# Shaping a minibinder for a HicB-like antitoxin

A leucine sits on a helix of the target with glutamates all around it, a greasy spot in acidic surroundings. Next to this helix, strands and loops complete the binding site. The target is a HicB-like antitoxin domain-containing protein from the Terrabacteria group, and the sequence used may be just one domain of it.

Target sequence: MQKITSNLPLSYYMELKYQIILIPDPSGGYVATIEELPGCLSQGDSIEEALDNIAEAKELWLECTYENKQEIELPRTSGNFERYIIRYI

The starting minibinder, 93 residues long: SKFLERLRKFFEGNENMSDEGKKARVAHELTKEVKKAAEEGDEEGLMEIMDDAIEIAKEYGLPVEDLMNVFFAVLKRYGIDYEEFVKKFLKRR

Predicted complex (target, then binder):
């Protein structure tokens, strides 16, 4: 019996469009995260670098979670939305 | 090691970096180092990288479990049994 609630293949989740949250870091760079994917983080010295790095982190996160039969939350965003937003803390 | 020294130098030059920023940076660098060693079949290199990850986590107060999860996820991608790896790692120490 599968432990996940979905019969969808890993490729389905890999193609989903999750909004990326960029948080300026005091060091002058950015932390990138995906709210629906707890613990999926990256860092970059620029917006572009942080976005490149989160793409790799997402792949690894999804593979690990899928192989462990854990639930993968679908994107909360719908309709038109920005690929990323900058959140100031 | 070169990996450990590189991280130390980076963090010494970025004292203002947040804990989340530090964790994200180590996870990123760890992924790259583990991929390289796994691709080369460098088991001893993998053992050293695991030692270094534990040491940097201790040194900077980072969650060891999160870093080990990253390490093991990369091993899985390259078909390496993480349980057997950990057994060898523990006997080596």
């Amino acid at each position: 019996m599968q432990k996940i609630t979905s019969n969808l293949p890993l490729s389905y989740y890999m193609e989903l469009k999750y909004q990326i949250i960029l948080i300026p870091d005091p060091s002058g760079g950015y932390v990138a995260t995906i709210e629906e994917l707890p613990g999926c983080l990256s860092q970059g010295d620029s917006i572009e670098e942080a976005l490149d790095n989160i793409a790799e982190a997402k792949e690894l996160w999804l593979e690990c979670t899928y192989e462990n039969k854990q639930e993968i939350e679908l994107p909360r965003t719908s309709g038109n939305f920005e690929r990323y937003i900058i959140r100031y803390i | 090691s070169k990996f450990l020294e590189r991280l130390r130098k980076f963090f010494e030059g970025n004292e203002n970096m947040s804990d989340e920023g530090k964790k994200a940076r180590v996870a990123h660098e760890l992924t790259k180092e583990v991929k390289k060693a796994a691709e080369e079949g460098d088991e001893e290199g993998l053992m050293e990288i695991m030692d270094d990850a534990i040491e940097i986590a201790k040194e900077y107060g980072l969650p060891v479990e999160d870093l080990m999860n990253v390490f093991f996820a990369v091993l899985k991608r390259y078909g390496i049994d993480y349980e057997e790896f950990v057994k060898k790692f523990l006997k080596r120490r």

That leucine is the target's Leu60, and its acidic neighbours are Glu56, Glu59 and Glu63. The binder meets the site with a loop and its second and fourth helices. Nothing here has been measured: every structure and outcome is a prediction. Each step mutates the running best and is compared with it.

Step 1. G21N/A24S ranks worse than the starting design. Both positions lie on the binder's second helix, where Gly21 grazes the target's Asp25, Val31 and Gln43, and Ala24 rests against its Leu41, Ser42 and Gln43. The variant cannot be placed reliably on the target. Larger, more polar side chains may fit poorly this close to the strands, though the two mutations cannot be judged separately.

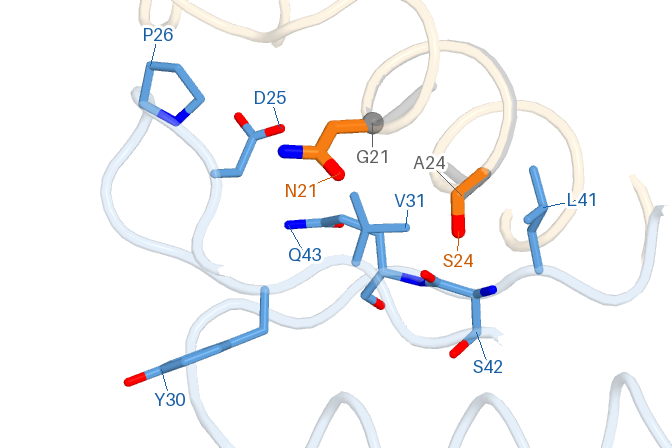
G21N/A24S laid onto the earlier pose near the target's Asp25, Val31, Leu41, Ser42 and Gln43, with old side chains in gray, new ones in orange and target residues in blue. In every panel, a dashed line is a polar contact in that particular model; the text goes by what most predictions agree on, which may be fewer bonds.

Step 2. With M17I/R77Q, the modelled interface deteriorates. Met17, in the binder's loop, lies against the target's Ser27, while Arg77 on the fourth helix forms salt bridges with the target's Glu59 and Glu63. No dependable binding mode emerges for the variant. Glutamine lacks the charge for those bridges, a plausible cost, but the loop mutation could also be responsible.

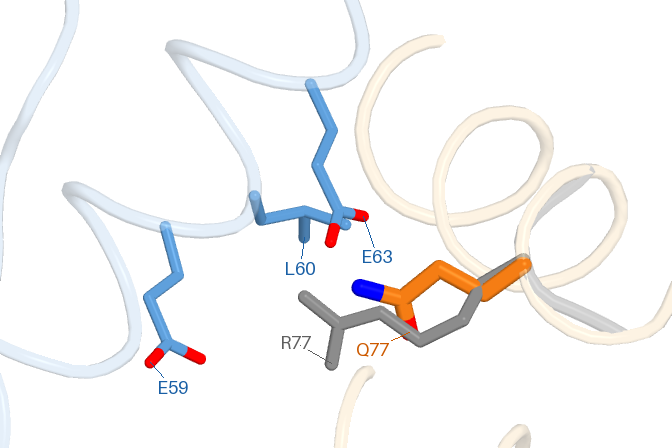
R77Q laid onto the earlier pose, beside the target's Glu59, Leu60 and Glu63.

Step 3. K76Y/R77Y is expected to reduce affinity. The binder's Lys76 donates a hydrogen bond to the target's Asn68, next to the salt bridges of Arg77. With tyrosine at both positions, the placement of the binder becomes uncertain. Removing neighbouring positive charges opposite an acidic helix probably hurts, although each mutation's share is unknown.

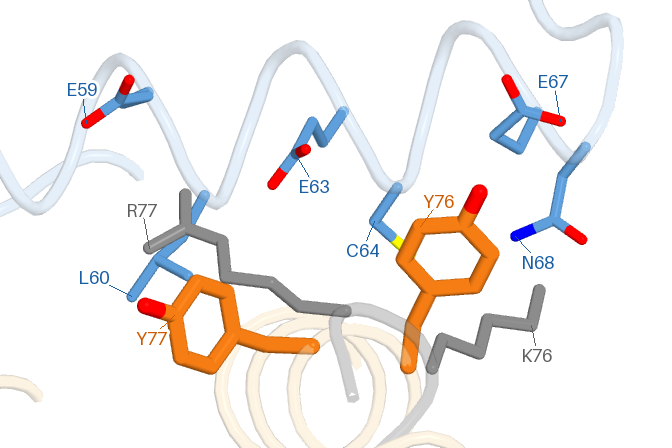
K76Y/R77Y with the target's Glu59, Glu63, Glu67 and Asn68.

Step 4. R25T ranks about the same as the running best. Arg25, on the binder's second helix, hydrogen-bonds to the target's Gln43 and pairs with its Asp45. Threonine keeps a hydrogen bond to Gln43 but gives up the salt bridge, and the binder's Thr31 comes into contact with the target's Leu60. The bridge therefore looks dispensable. The starting design stays in place.

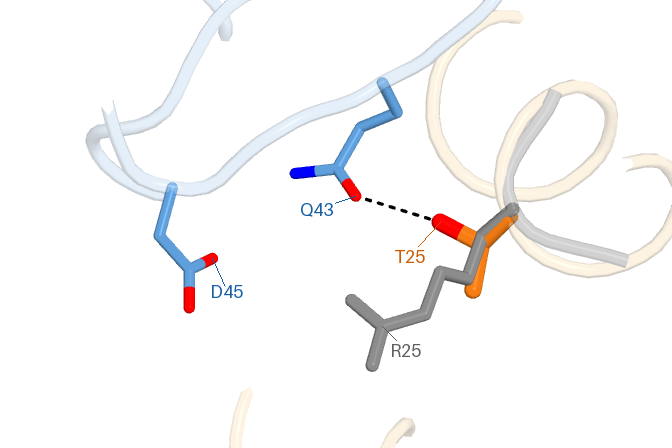
R25T beside the target's Gln43 and Asp45.

Step 5. The modelled interface deteriorates with A24E. The binder's small alanine nestles against the target's Leu41, Ser42 and Gln43, and with glutamate there the complex has no trustworthy arrangement. A long, charged side chain probably finds neither room nor enough water against these strand residues.

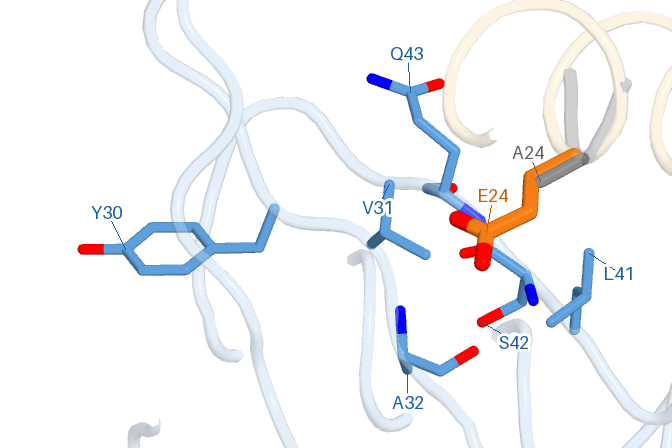
A24E laid onto the earlier pose, among the target's Val31, Leu41, Ser42 and Gln43.

Step 6. S18N ranks worse. Ser18, in the binder's loop, hydrogen-bonds to the target's Asp25 through both backbone and side chain. Asparagine can also donate hydrogen bonds, yet the variant does not settle convincingly on the target. The likely difference is geometry, since serine's short hydroxyl can work alongside its own backbone to hold a carboxylate.

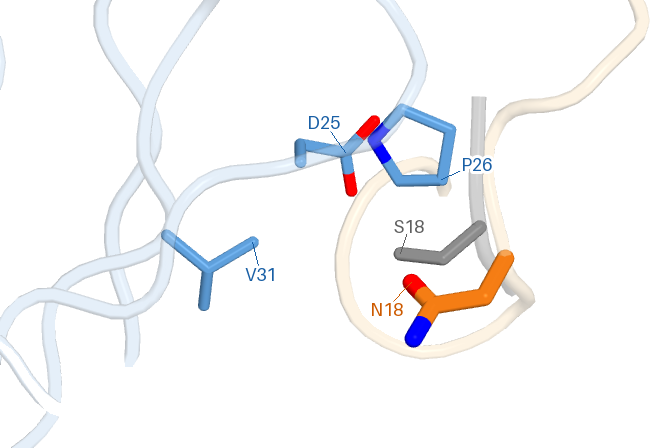
S18N laid onto the earlier pose, near the target's Asp25, Pro26 and Val31.

Step 7. Affinity is expected to fall with V74G. Valine on the binder's fourth helix leans on the target's Leu60, and the glycine variant leaves the docking in doubt. Glycine removes the hydrophobic side chain and also tends to loosen helices, so either effect could account for the result.

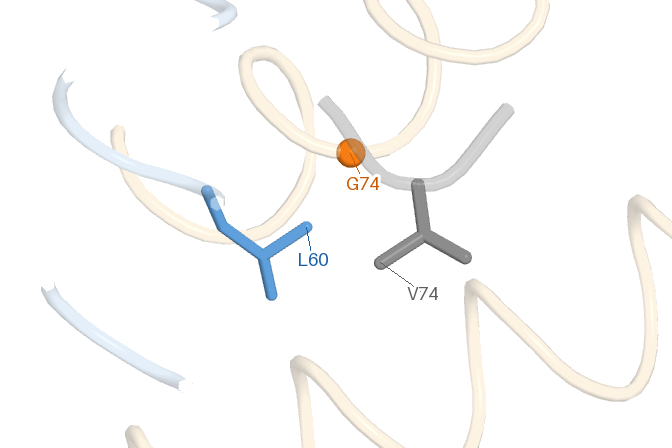
V74G opposite the target's Leu60.

Step 8. A24D also ranks below the running best. Aspartate is shorter than glutamate, but it still puts a charge where the binder's alanine meets the target's Leu41, Ser42 and Gln43. Again no reliable complex is predicted, suggesting that a shorter acid does not relieve the mismatch.

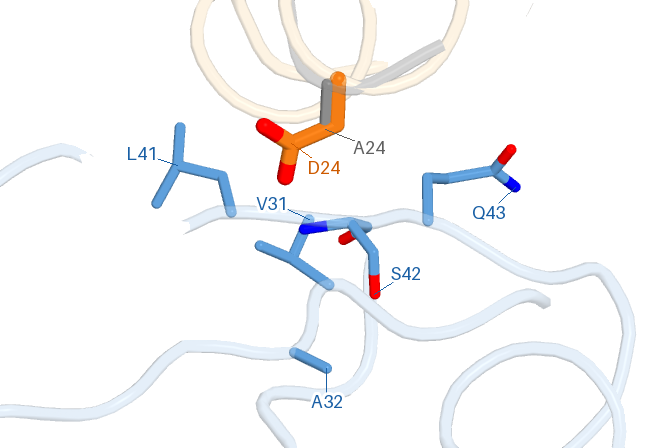
A24D laid onto the earlier pose, with the target's Val31, Leu41, Ser42 and Gln43.

Step 9. A24H is expected to reduce affinity. Histidine brings a mostly neutral ring to the same spot against the target's strand, and the binder's position is again unresolved. Negative charge cannot be the whole problem, then. Every replacement tried for the binder's Ala24 is bigger and more polar, which points to a snug, nonpolar fit.

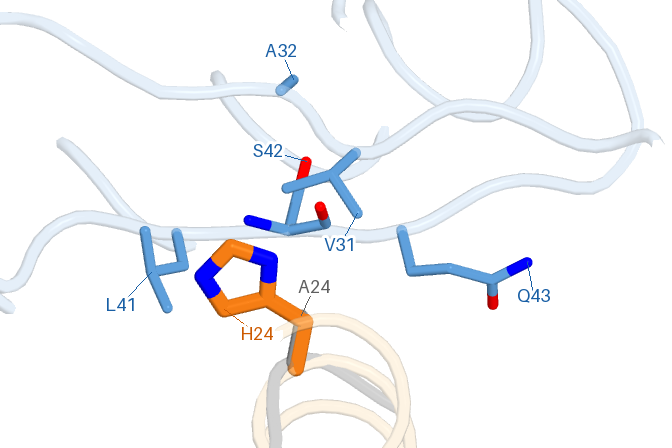
A24H laid onto the earlier pose, against the target's Val31, Leu41, Ser42 and Gln43.

Step 10. With N14G, the design ranks worse. Asn14, in the binder's loop, only brushes the target's Ser27, yet the glycine variant has no well-defined place on the target. So faint a contact does not explain the outcome. Extra flexibility in the loop that carries Ser18 is one possibility.

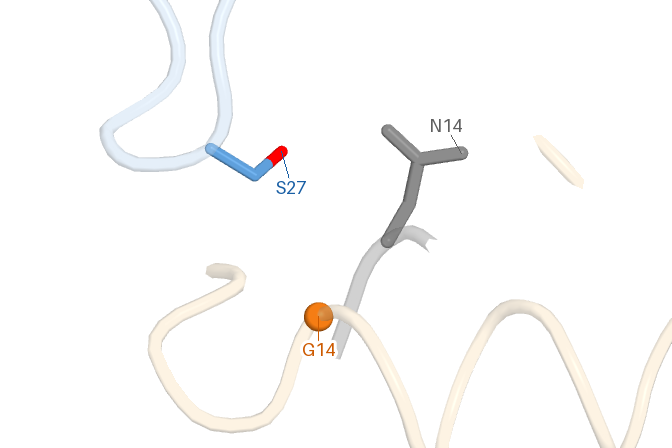
N14G near the target's Ser27.

Step 11. R77W makes the modelled interface deteriorate. The binder's arginine is now mutated alone, trading its salt bridges to the target's Glu59 and Glu63 for a bulky, neutral ring, and no credible arrangement is found. Glutamine, tyrosine and tryptophan all lack a positive charge, so the simplest reading is that these glutamates favor one.

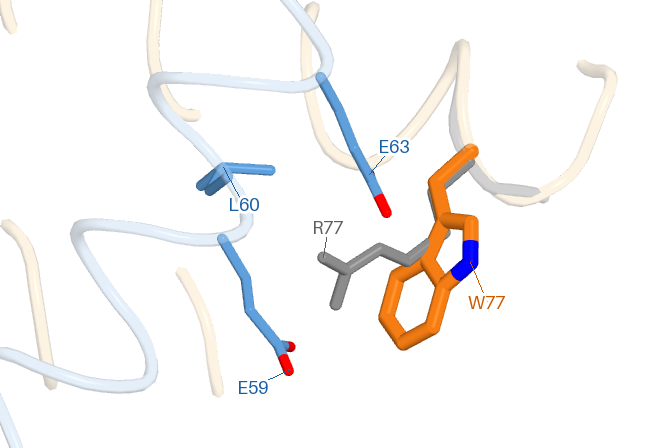
R77W laid onto the earlier pose, facing the target's Glu59, Leu60 and Glu63.

Step 12. M17N ranks worse. Asparagine replaces the binder's flexible methionine beside the target's Ser27, and the predicted docking becomes unreliable. Hydrophobic isoleucine fared poorly here too, though in a pair of mutations. Methionine's length and unbranched shape may be what suits this loop.

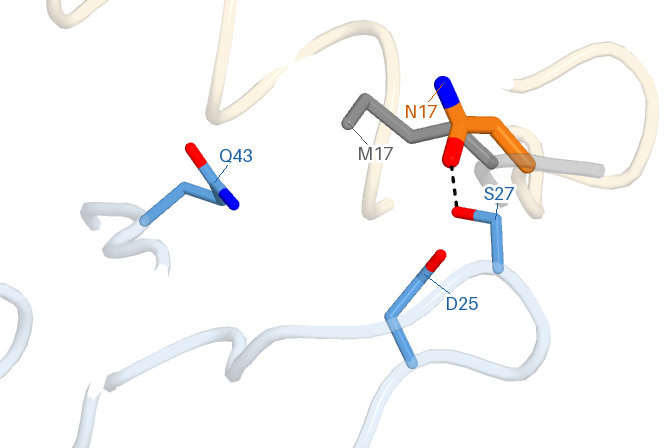
M17N with the target's Asp25, Ser27 and Gln43.

Step 13. The R25L mutation is expected to reduce affinity. Leucine can reproduce neither of the binder arginine's polar contacts, to the target's Gln43 and Asp45, and the variant lacks a convincing binding mode. Threonine was tolerated without the salt bridge, so the trouble may be a wholly nonpolar side chain in polar surroundings.

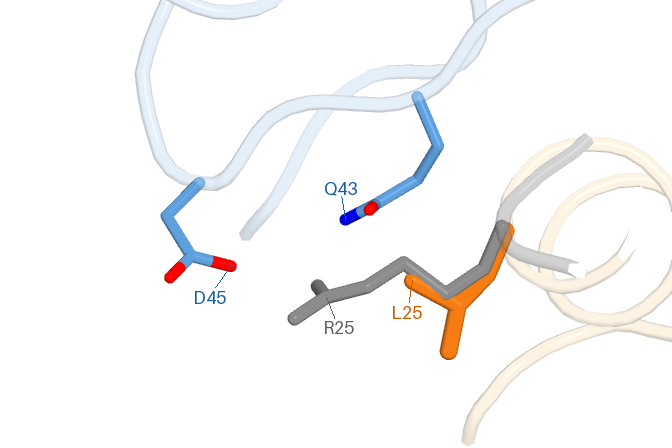
R25L beside the target's Gln43 and Asp45.

Step 14. R25K ranks better and becomes the running best. Lysine gives up both the hydrogen bond and the salt bridge, keeping only a light touch on the target's Gln43. Elsewhere, the binder's Met17 reaches Gln43, its Thr31 meets the target's Leu60, and its Ala73 slips off that leucine. These contacts do not clearly explain the gain. Perhaps a slimmer, still polar side chain lets the helix sit more comfortably.

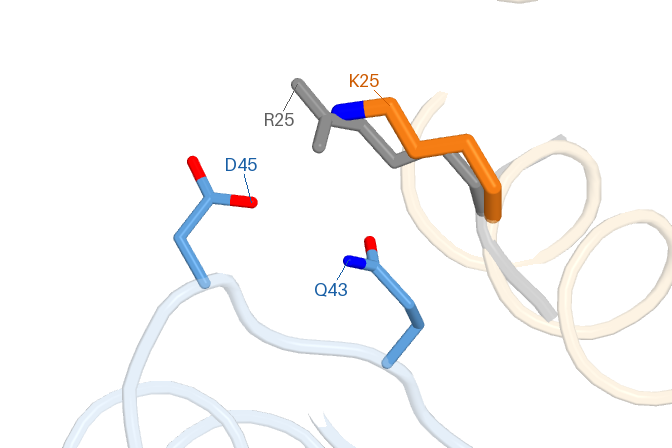
R25K next to the target's Gln43 and Asp45.

Step 15. The modelled interface improves with T31I/D66F, and both mutations are carried forward. On the binder's second helix, Ile31 keeps threonine's contact with the target's Leu60 and extends to Ala57. On the fourth, Phe66 skims the target's Gly39, where aspartate had no steady partner. The binder's Ala24, Lys35 and Phe72 pick up contacts with the target's Val31, Glu56 and Cys64 respectively, while Asn16 loses its packing against Pro26 and Met17 leaves Gln43. More nonpolar surface and one less negative charge could both suit this site, but neither mutation can be credited alone.

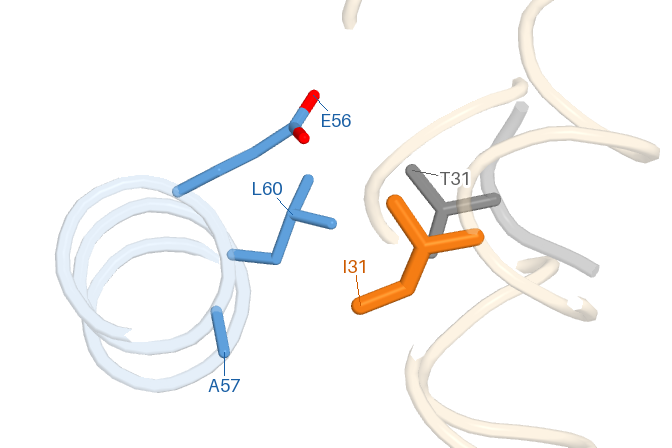
T31I with the target's Glu56, Ala57 and Leu60.

Step 16. E20A/G21P ranks far worse. On the binder's second helix, Glu20 lightly touches the target's Val31 and Leu41, and Gly21 its Asp25 and Val31. The variant cannot be positioned with any certainty. Proline's rigid ring and missing backbone hydrogen-bond donor could distort the helix close to the target, though the alanine is not tested separately.

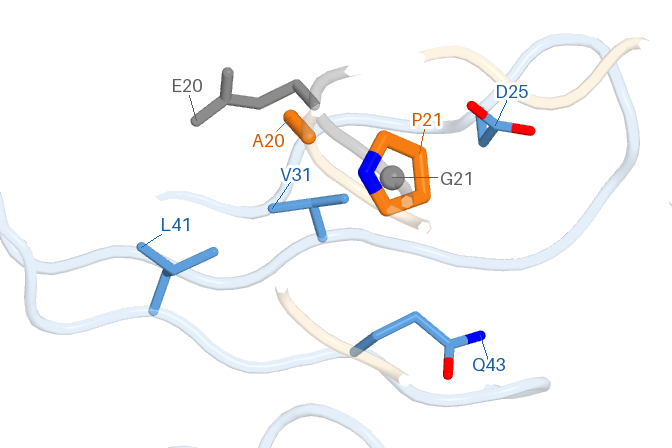
E20A/G21P near the target's Asp25, Val31, Leu41 and Gln43.

Step 17. E20L is expected to enhance affinity, and it joins the running best. Where the binder's glutamate only skirted the target's Val31 and Leu41, leucine sits firmly against Val31. A hydrophobic side chain is a natural partner for this nonpolar strand surface. That apparently outweighs the packing lost between the binder's Ile31 and the target's Ala57, and between Lys35 and Glu56.

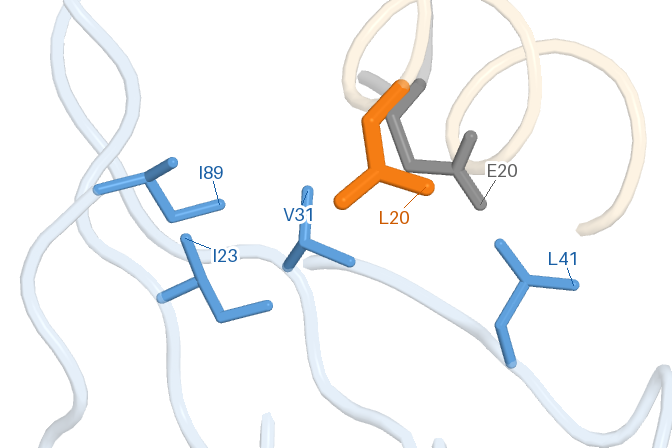
E20L among the target's Ile23, Val31, Leu41 and Ile89.

Step 18. With H28V, the modelled interface improves, and the mutation is kept. His28, on the binder's second helix, hydrogen-bonds to the target's Ser42 and touches Asn53. Valine forfeits that bond but fits against Ser42, Gln43 and Asn53 together. The binder's Ile31 also gains contact with the target's Glu56, and Val74 with Leu60. A compact side chain may let the surfaces close up, which seems worth more than the hydrogen bond.

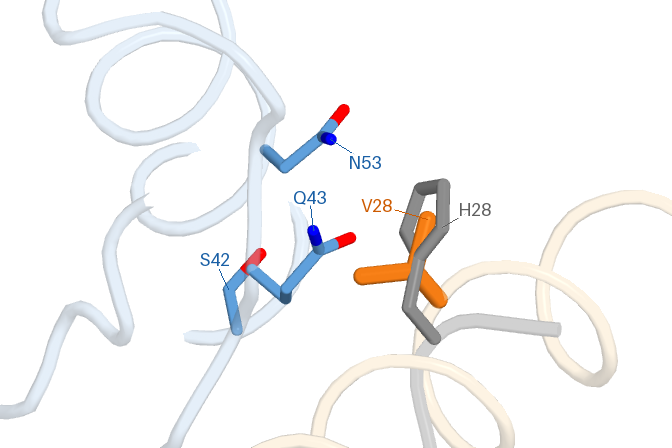
H28V with the target's Ser42, Gln43 and Asn53.

Step 19. N16E leaves the ranking essentially unchanged. Asn16, in the binder's loop, lies against the target's Pro26 and hydrogen-bonds to its backbone. Glutamate keeps the packing but loses the bond, which suggests that the bond adds little. The running best retains asparagine.

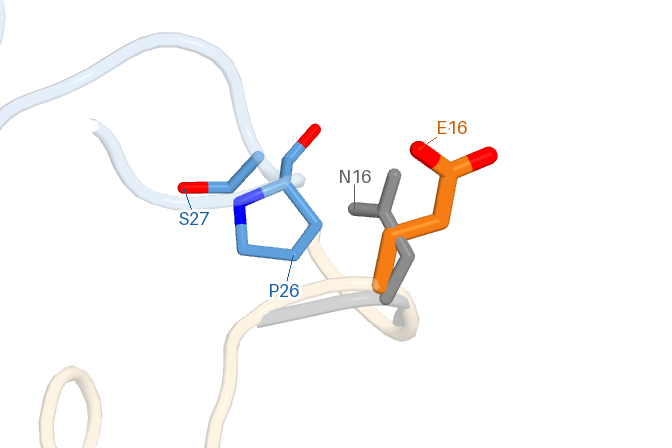
N16E beside the target's Pro26 and Ser27.

The best design overall is the one from step 18, carrying E20L/R25K/H28V/T31I/D66F. It ranks far better than the start, and its interface is predicted with confidence.

Final sequence: SKFLERLRKFFEGNENMSDLGKKAKVAVELIKEVKKAAEEGDEEGLMEIMDDAIEIAKEYGLPVEFLMNVFFAVLKRYGIDYEEFVKKFLKRR

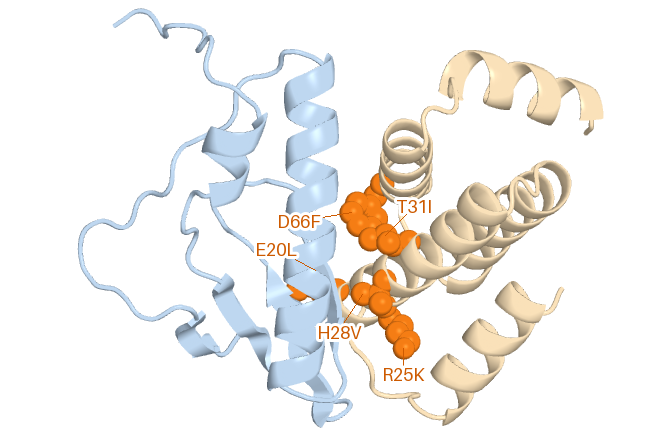
The whole final complex, with the target in pale blue, the binder in pale orange and the side chains that differ from the start as orange spheres.

## What this target wants from a binder

Against the target's strands, the predictions favor compact or hydrophobic side chains on the binder's second helix: Leu20 on Val31, Ala24 against Val31, Leu41, Ser42 and Gln43, and Val28 against Ser42, Gln43 and Asn53. Binder position 25 does best with lysine, tolerates threonine and needs no salt bridge to the target's Asp45.

Along the target's helix, they favor nonpolar cover for Leu60, supplied by the binder's Ile31 and Val74, with positive charges around it. In the final model, the binder's Arg77 pairs with Glu56, Glu59 and Glu63, Lys35 pairs with Glu56, and Lys76 hydrogen-bonds to Asn68. The binder's Phe66 ends up against the target's Leu41, though its benefit is seen only together with Ile31. In the binder's loop, the predictions favor keeping Ser18 for the target's Asp25 and Met17 beside its Ser27.

The changes they disfavor in the binder are larger polar or charged residues at position 24, neutral replacements for Arg77, leucine at 25, asparagine at 17 or 18, and glycine at 14 or 74. Replacing Gly21 also looks risky, especially with proline, although it is only tried alongside other mutations.